Biochemist: The target is a cytoplasmic protein from Alicycliphilus denitrificans, and the binder is a nanobody; residues are numbered sequentially along each chain.
Target sequence: MEIAGCTAQRLRLLLEREMPFGKHRGTVIADLPANYLHWFAREGFPRGEIGQLLALMYEIDHNGLRELLAPLRA
Starting nanobody, the first template: QVQLQESGGGLVQAGGSLRLSCAASGSSFSIVTMGWYRQAPGKEREQVAGISGDGNTVYADSVKGRFTISRDNDTVYLQMNSLKPEDTAVYYCAALIISPDDGGVLHAYWGQGTQVTVSS

Modelled complex:
Amino acid sequence: MEIAGCTAQRLRLLLEREMPFGKHRGTVIADLPANYLHWFAREGFPRGEIGQLLALMYEIDHNGLRELLAPLRA
Amino acid sequence: QVQLQESGGGLVQAGGSLRLSCAASGSSFSIVTMGWYRQAPGKEREQVAGISGDGNTVYADSVKGRFTISRDNDTVYLQMNSLKPEDTAVYYCAALIISPDDGGVLHAYWGQGTQVTVSS
């Protein structure tokens, strides 16, 4: 199973960056609820870096692998 | 291009031990993280344990002190001690892997699962 468009550096940003707006502002991207990520997948991801991070996190979650990020947390 | 091959499942009496193995093989790759999940009939799949390429580990609360994840190169092990009937499930190996050869694309792999049955 392939998850497109990632470097190790971008993967680590999922664990560091916070959602900058909306209902879950301040929540680390990797901790966003699945239904919130799914909403973006249905309505469209924002442009720019935040949209790329949301799309990557959606794909990891959609593949059932959210918990595999846990050993990477500082 | 990477394959995960699981082994070590089976039937064991409560209080017994099993050791699961998961070997990753294929062309050039870098393992970001690997781990074990399990799924009992009628239940959601849950992470049991995970290990990063740097050796950091995590465990589900239900298995702490009884299960140990470890790795040797591209093989990850799950030592399961003091097994309980509640540990009965199909155990799956999973990994997030990055290949330098394709510009660092993230790949997700699941093993096919191995049955662990703990009888009383």
């Amino acid at each position: 199973m392939e998850i497109a468009g990632c470097t190790a550096q971008r993967l680590r940003l999922l664990l560091e960056r916070e959602m900058p707006f909306g209902k879950h502002r301040g929540t680390v991207i990797a901790d966003l609820p699945a239904n919130y990520l799914h909403w973006f997948a249905r309505e469209g991801f924002p442009r720019g870096e935040i949209g790329q991070l949301l799309a990557l996190m959606y794909e990891i979650d959609h593949n059932g692998l959210r918990e595999l990020l846990a050993p990477l947390r500082a | 291009q990477v394959q995960l091959q699981e082994s070590g499942g089976g039937l064991v009496q409560a209080g017994g031990s099993l050791r699961l193995s998961c070997a990753a093989s294929g062309s050039s790759f870098s393992i970001v993280t690997m781990g074990w999940y399990r799924q009992a009939p009628g239940k959601e799949r849950e992470q049991v344990a995970g290990i990063s390429g740097d050796g950091n580990t995590v465990y589900a609360d239900s298995v702490k002190g009884r299960f140990t994840i470890s790795r040797d190169n591209d093989t990850v092990y799950l030592q399961m001690n003091s097994l309980k009937p509640e540990d009965t499930a199909v155990y799956y190996c999973a990994a997030l892997i990055i290949s330098p050869d394709d510009g660092g694309v993230l790949h997700a792999y699941w093993g096919q699962g191995t049955q662990v049955t703990v009888s009383s």
All the structures and binding effects we discuss are computed predictions; none has been measured. Is it true that the double swap Thr33Ile in CDR1 plus Ala108Leu in CDR3 would leave predicted binding to the target unaffected?

Structural biologist: No, predicted binding drops, so the template stays as it is. In the template, the side chain of Thr33 hydrogen-bonds to the backbone of the target's Leu68 and rests on that residue. Ile33 instead covers the target's Leu68, Leu69 and Leu72. Ala108 pairs backbone to backbone with the target's Met1; Leu108 leaves it for the target's Asn63 and Leu65. Elsewhere, binder Tyr37 loses its hydrogen bond to the target's Glu67. My inference is that the added greasy contact doesn't repay the lost polar ones, though the two swaps can't be separated.

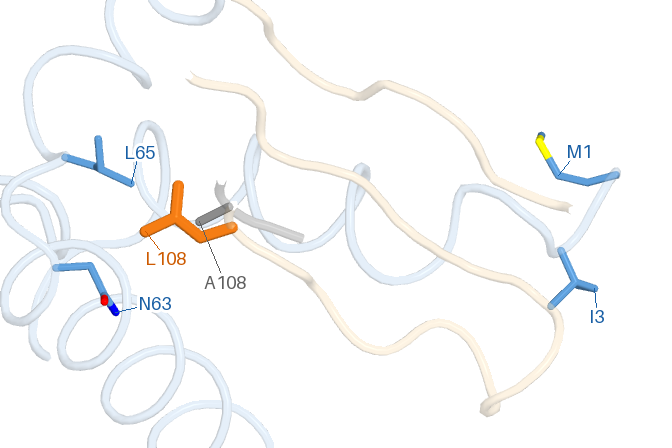
Close-up of Ala108Leu, old side chain gray and new one orange, with the target's Met1, Ile3, Asn63 and Leu65 in blue. Here and below, any dashes link polar atoms that lie close in one sampled model; only those that persist from model to model count as bonds in the text.

Biochemist: Where does the Ser52Pro (CDR2) and Leu96Ile (CDR3) mutant stand relative to the template in predicted binding?

Structural biologist: Far behind the template, by prediction. Ser52 sits against the target's Pro71, and Leu96 against the target's Leu65 and Leu68. With both swaps in place, the model no longer settles on a trustworthy way of docking, so there are no new contacts to read. Leucine and isoleucine are alike in size and greasiness, so the rigid proline is the more natural suspect, but nothing here isolates it.

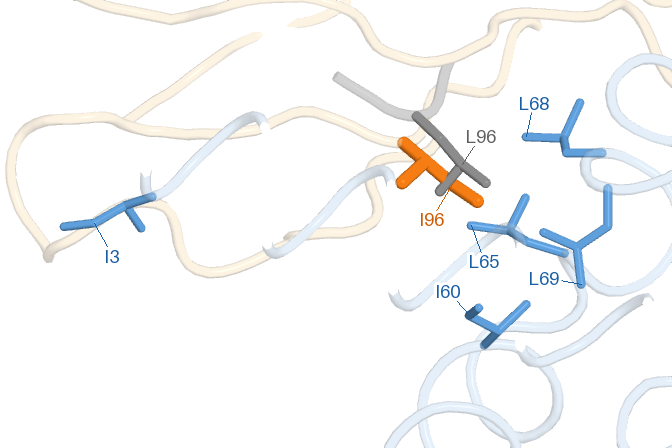
Close-up of Leu96Ile, with the target's Ile3, Ile60, Leu65, Leu68 and Leu69.

Biochemist: Does pairing Gly35Asn, in CDR1, with Ala95Trp, at the start of CDR3, help or hurt?

Structural biologist: It hurts, and the predicted loss is large. Gly35 and Ala95 are both small and only graze the target's Leu68. The mutant has no dependable predicted pose. Both swaps add bulk close to the same target leucine, so crowding is a reasonable inference, with the blame unassigned between them.

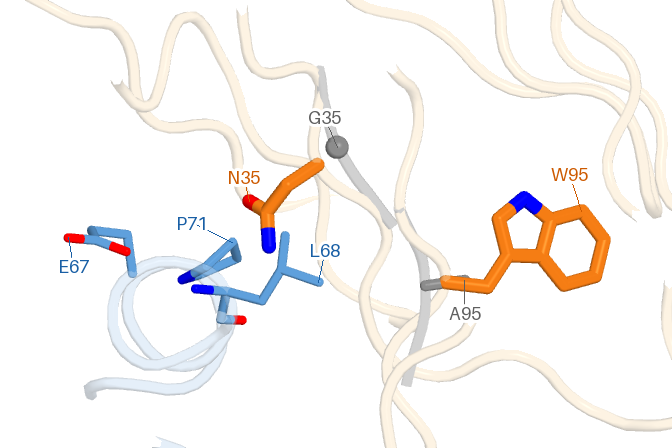
Close-up of Ala95Trp and Gly35Asn, the mutant laid onto the earlier design's pose, with the target's Glu67, Leu68 and Pro71.

Biochemist: I'd welcome your opinion on Thr33Tyr combined with Ala108Leu. Does it push the predicted affinity up or down?

Structural biologist: Down, and a long way. The template's Thr33 contact with the target's Leu68 and Ala108 pairing with the target's Met1 have no reliable counterparts, because the mutant's docking is left unresolved. Tyrosine is much larger than threonine and may not fit at position 33, but Ala108Leu is present too, so this result alone can't settle it.

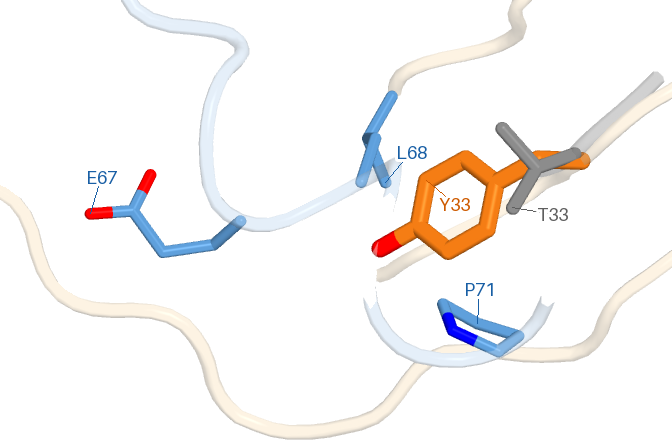
Close-up of Thr33Tyr, the mutant laid onto the earlier design's pose, with the target's Glu67, Leu68 and Pro71.

Biochemist: Is Ser52Trp, a single swap in CDR2, deleterious to predicted binding?

Structural biologist: Yes, strongly deleterious in the predictions. Ser52 makes a modest contact with the target's Pro71, and replacing it with tryptophan leaves the model without a believable docked arrangement. The likely reason is size: a large aromatic ring takes the place of a very small side chain. Here the swap stands alone, so the predicted loss belongs to it.

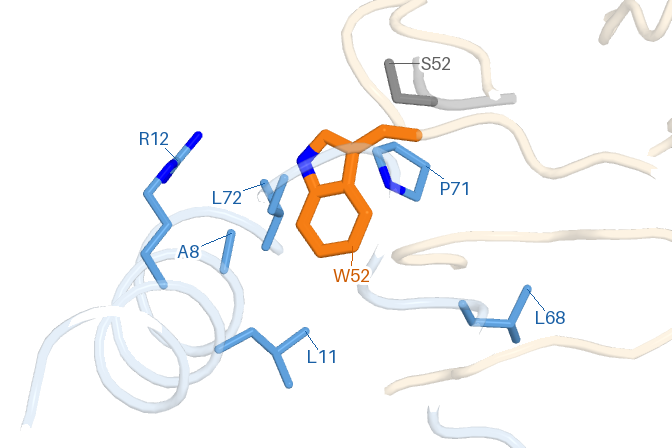
Close-up of Ser52Trp, with the target's Ala8, Leu11, Arg12, Leu68, Pro71 and Leu72.

Biochemist: Judge the Gly104Asn mutant, in CDR3. Does predicted binding to the target drop?

Structural biologist: No, it climbs, and Gly104Asn is carried forward into the template. Gly104 merely brushes the target's Cys6 and Thr7. Asn104 forms a backbone-to-backbone hydrogen bond with Cys6. Nearby, Ala108 now rests on the target's Asn63, while Ile98 gives up its contact with the target's Ala8. Glycine is the most flexible residue, so a plausible inference is that asparagine steadies the loop in a shape that allows this pairing.

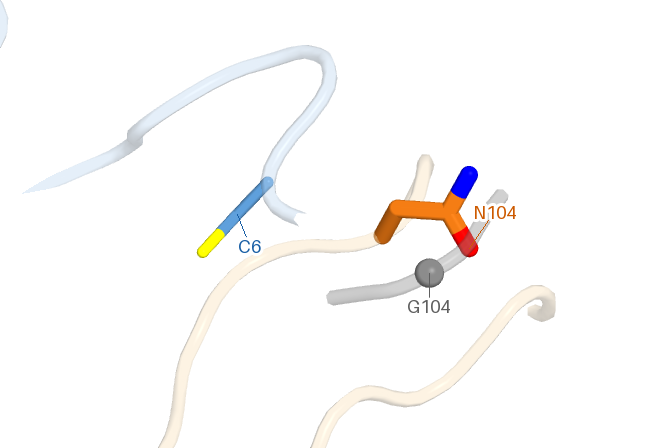
Close-up of Gly104Asn, with the target's Cys6.

Biochemist: On that template, is it true that Tyr109Trp, late in CDR3, would leave predicted binding unaffected?

Structural biologist: No, predicted binding drops sharply, and the swap is not kept. Tyr109 has only a marginal contact with the target's Leu65, and the tryptophan mutant yields no pose worth trusting. So little direct contact can't explain so large a loss. The larger ring may disturb the loop itself, but that is a guess.

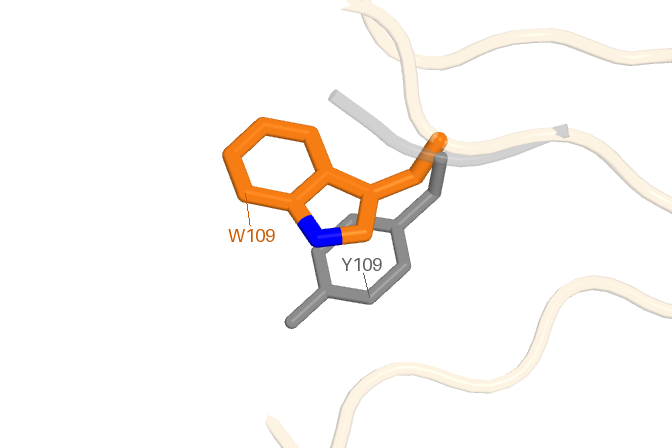
Close-up of Tyr109Trp, the mutant laid onto the earlier design's pose, with no target residue near enough to be drawn.

Biochemist: Where does Thr33Tyr by itself stand relative to the template in predicted binding?

Structural biologist: Far behind it. This time position 108 is untouched, so the predicted harm comes from the tyrosine. Thr33's hydrogen bond to the backbone of the target's Leu68 is replaced by nothing the model can place with confidence. The best inference remains that the ring is too big for this spot.

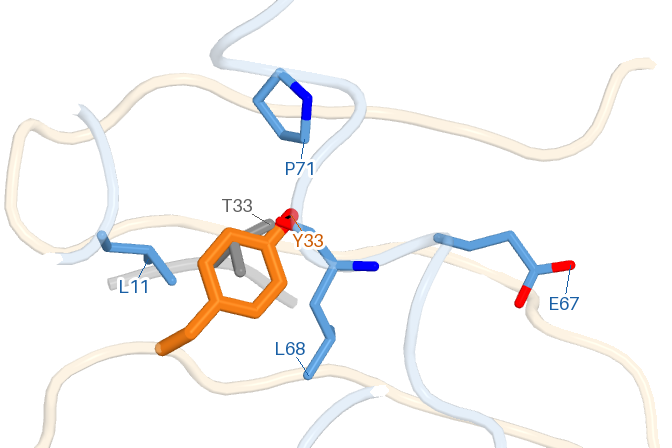
Close-up of Thr33Tyr, with the target's Leu11, Glu67, Leu68 and Pro71.

Biochemist: Does Thr33Leu together with Ala108Gly help or hurt?

Structural biologist: It helps, with a large predicted gain, and both swaps enter the template. Leu33 gives up threonine's hydrogen bond but packs against the target's Leu68, Leu69 and Leu72. Gly108 has only slight contact with the target's Asn63 and Leu65, where Ala108 had rested on Asn63. Binder Asn56 gains the target's Pro71 as Ser52 loses it, and Val32 lets go of Leu72. A greasy side chain suits a leucine-rich surface, which probably contributes, but the two swaps arrive together and share the credit.

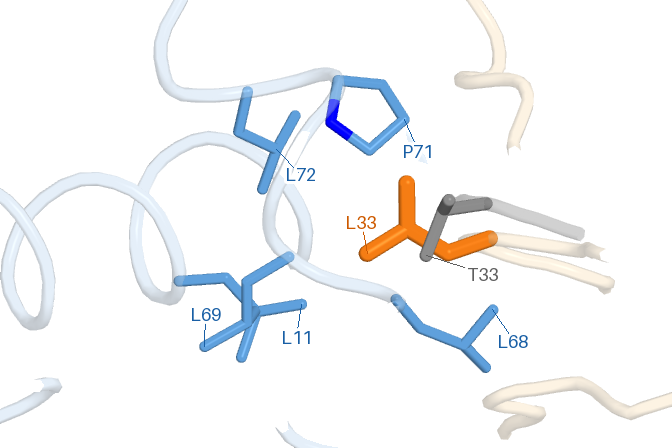
Close-up of Thr33Leu, with the target's Leu11, Leu68, Leu69, Pro71 and Leu72.

Biochemist: With Leu33 and Gly108 in the template, does Ile98Phe in CDR3 push the predicted affinity up or down?

Structural biologist: Down. Phe98 touches the same target residues as Ile98 did, Ile3 and Thr7, so its own contacts don't account for the loss. The visible change is next door: binder Leu106 picks up the target's Thr7 but loses Ile60. Perhaps the bulkier ring nudges Leu106 out of a better position.

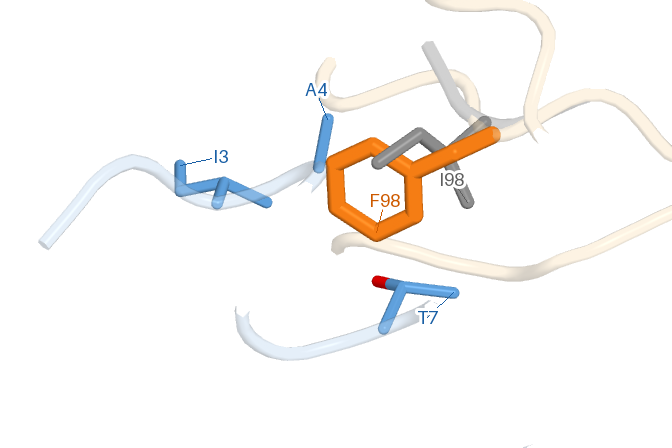
Close-up of Ile98Phe, with the target's Ile3, Ala4 and Thr7.

Biochemist: Is His107Tyr, also in CDR3, deleterious to predicted binding?

Structural biologist: Yes, it is. His107 is only just within reach of the target's Glu59, and Tyr107 has no lasting contact with the target. Other binder residues shift as well: Val32 loses the target's Ala8, Tyr37 loses Leu65 and Asn56 loses Pro71, while Leu33 gains Pro71. Histidine can carry some positive charge near an acidic glutamate and tyrosine can't, which may matter, though the original contact is faint.

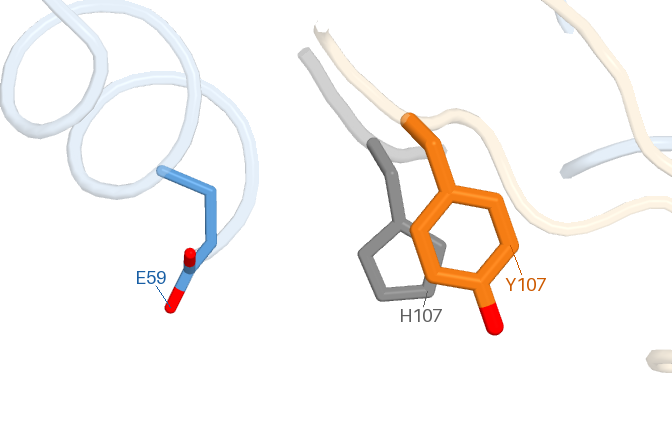
Close-up of His107Tyr, with the target's Glu59.

Biochemist: Judge the Leu33Ala mutant. Does predicted binding drop?

Structural biologist: Yes, it drops. Leu33 covers the target's Leu68, Leu69 and Leu72; Ala33 keeps only Leu68. Small contacts appear elsewhere, including Val32 on the target's Leu72 and Ser52 on Pro71, but Tyr37 loses Leu65 and Leu96 loses Ile60. The simplest inference is that alanine is too short to cover this greasy patch. Because the swap is single, it shows that leucine is preferred to alanine here in the predictions.

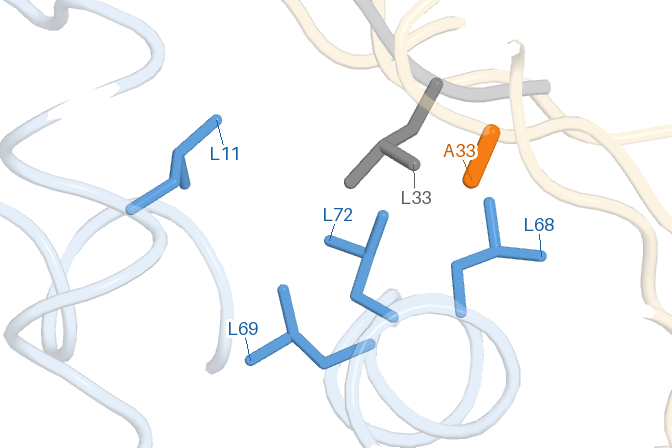
Close-up of Leu33Ala, with the target's Leu11, Leu68, Leu69 and Leu72.

Biochemist: Is it true that Val105Thr, in CDR3, would leave predicted binding unaffected?

Structural biologist: Yes, essentially unaffected, and the template keeps its valine. In this template neither Val105 nor Thr105 holds a lasting contact with the target. Trading a greasy side chain for a polar one of similar size should matter little where nothing is being touched.

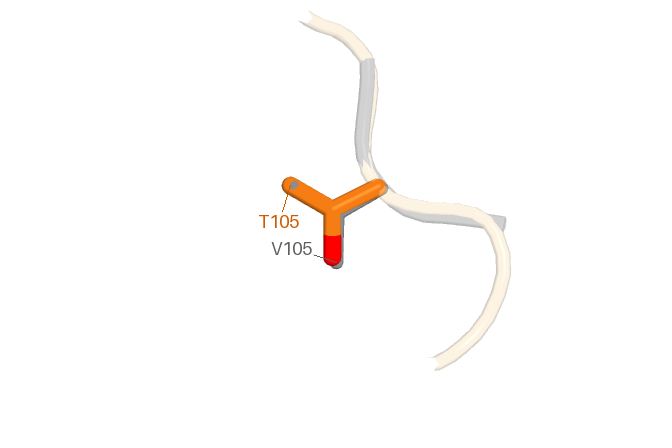
Close-up of Val105Thr, with no target residue near enough to be drawn.

Biochemist: Where does the mutant with both Val105Thr and His107Tyr stand relative to the template?

Structural biologist: Behind it, by prediction. Position 105 again has no firm contact, and Tyr107 again lacks the slight touch His107 has with the target's Glu59. Binder Trp110 gains the target's Gly64, while Tyr37 loses Leu65. Since Val105Thr alone is neutral and His107Tyr alone is harmful, the tyrosine is the likely source of the loss.

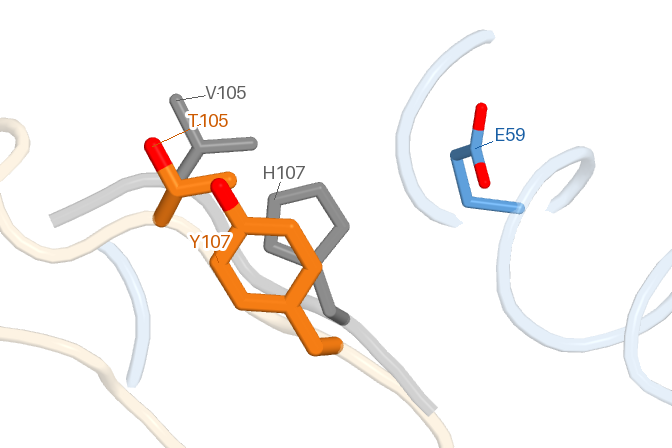
Close-up of His107Tyr and Val105Thr, with the target's Glu59.

Biochemist: Does Gly35Ser in CDR1 with Leu106Tyr in CDR3 help or hurt?

Structural biologist: It hurts, by a large predicted margin. Ser35 now presses on the target's Leu68, which Gly35 only skims. Leu106 sits on the target's Leu56 and Ile60; Tyr106 keeps Leu56, adds Thr7 and Leu11, and its side chain hydrogen-bonds to the backbone of Thr7. Yet Tyr37 loses the target's Leu65 and Leu68, and Leu96 trades Leu65 for Leu11. The new hydrogen bond evidently doesn't compensate. Added size at both positions may be displacing those neighbors, but the swaps can't be told apart.

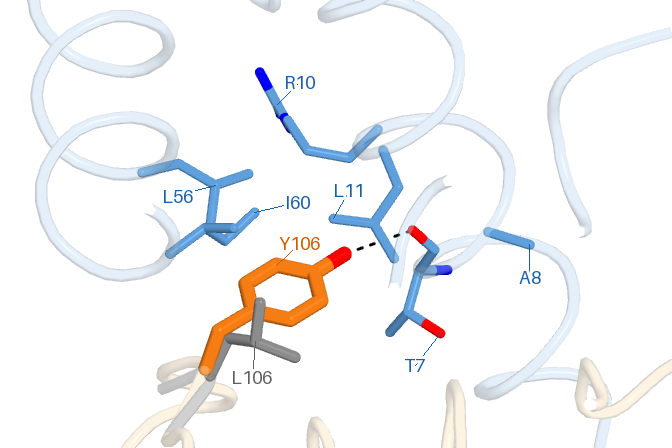
Close-up of Leu106Tyr, with the target's Thr7, Ala8, Arg10, Leu11, Leu56 and Ile60.

Biochemist: And Ser30Met with Val32Ile, both in CDR1: is the predicted affinity pushed up or down?

Structural biologist: Up, and both swaps join the template. Ser30 has a glancing contact with the target's Ala4, whereas Met30 packs on Ile3. Val32 lies on the target's Thr7 and Ala8; Ile32 keeps both and adds Ala4. Larger greasy side chains probably suit this helical surface, with the credit shared between the two.

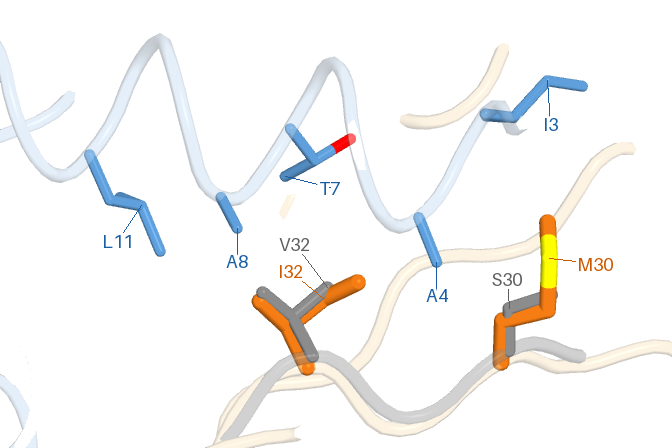
Close-up of Val32Ile and Ser30Met, with the target's Ile3, Ala4, Thr7, Ala8 and Leu11.

Biochemist: Which design finishes as the overall best?

Structural biologist: That last mutant, which carries Ser30Met, Val32Ile, Thr33Leu, Gly104Asn and Ala108Gly. It is predicted to bind far better than the starting nanobody, and its modelled interface is confident.
Final sequence: QVQLQESGGGLVQAGGSLRLSCAASGSSFMIILMGWYRQAPGKEREQVAGISGDGNTVYADSVKGRFTISRDNDTVYLQMNSLKPEDTAVYYCAALIISPDDGNVLHGYWGQGTQVTVSS

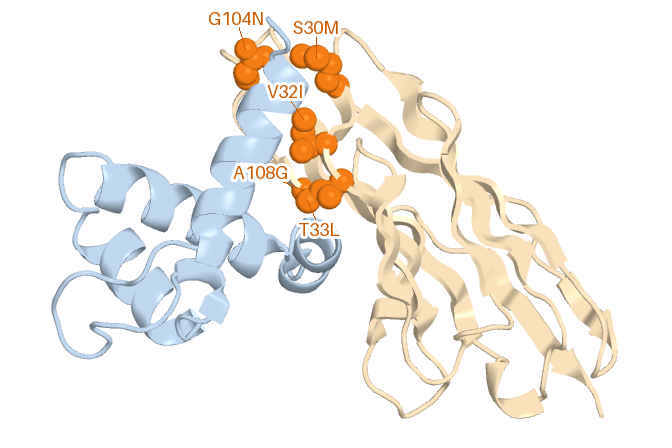
The whole final complex, target pale blue and binder pale orange, with the side chains that differ from the start shown as orange spheres.

Biochemist: So what does this target want from a binder?

Structural biologist: The predictions favor greasy side chains of the right size over its leucine-rich helical surface. At position 33, leucine reaches the target's Leu68, Leu69 and Leu72; alanine is predicted to be weaker and tyrosine much worse. Isoleucine also fell short, but only alongside Ala108Leu. Methionine at 30 and isoleucine at 32 look favorable as a pair against the target's first helix. In CDR3, Leu96, Ile98 and Leu106 cover greasy target residues, and none of the replacements tried there helped, although those at 96 and 106 were tested only in pairs.

Polar contacts frame that patch. In the final model, Tyr37 and Gln47 hydrogen-bond to the target's Glu67, Asp54 forms a salt bridge with Arg12, and Trp110 hydrogen-bonds to the backbone of Asn63. None of these four was varied, so their value is inferred from contacts alone. Asparagine at 104 is favored over glycine, and histidine at 107 over tyrosine, while 105 tolerates valine or threonine.

What to avoid is bulk in tight places. Tryptophan at 52 or 109 is predicted to be very costly. Larger residues at 35 and 95 also did badly, though only in combinations. Glycine at 108 belongs to a winning pair, so its own contribution remains open.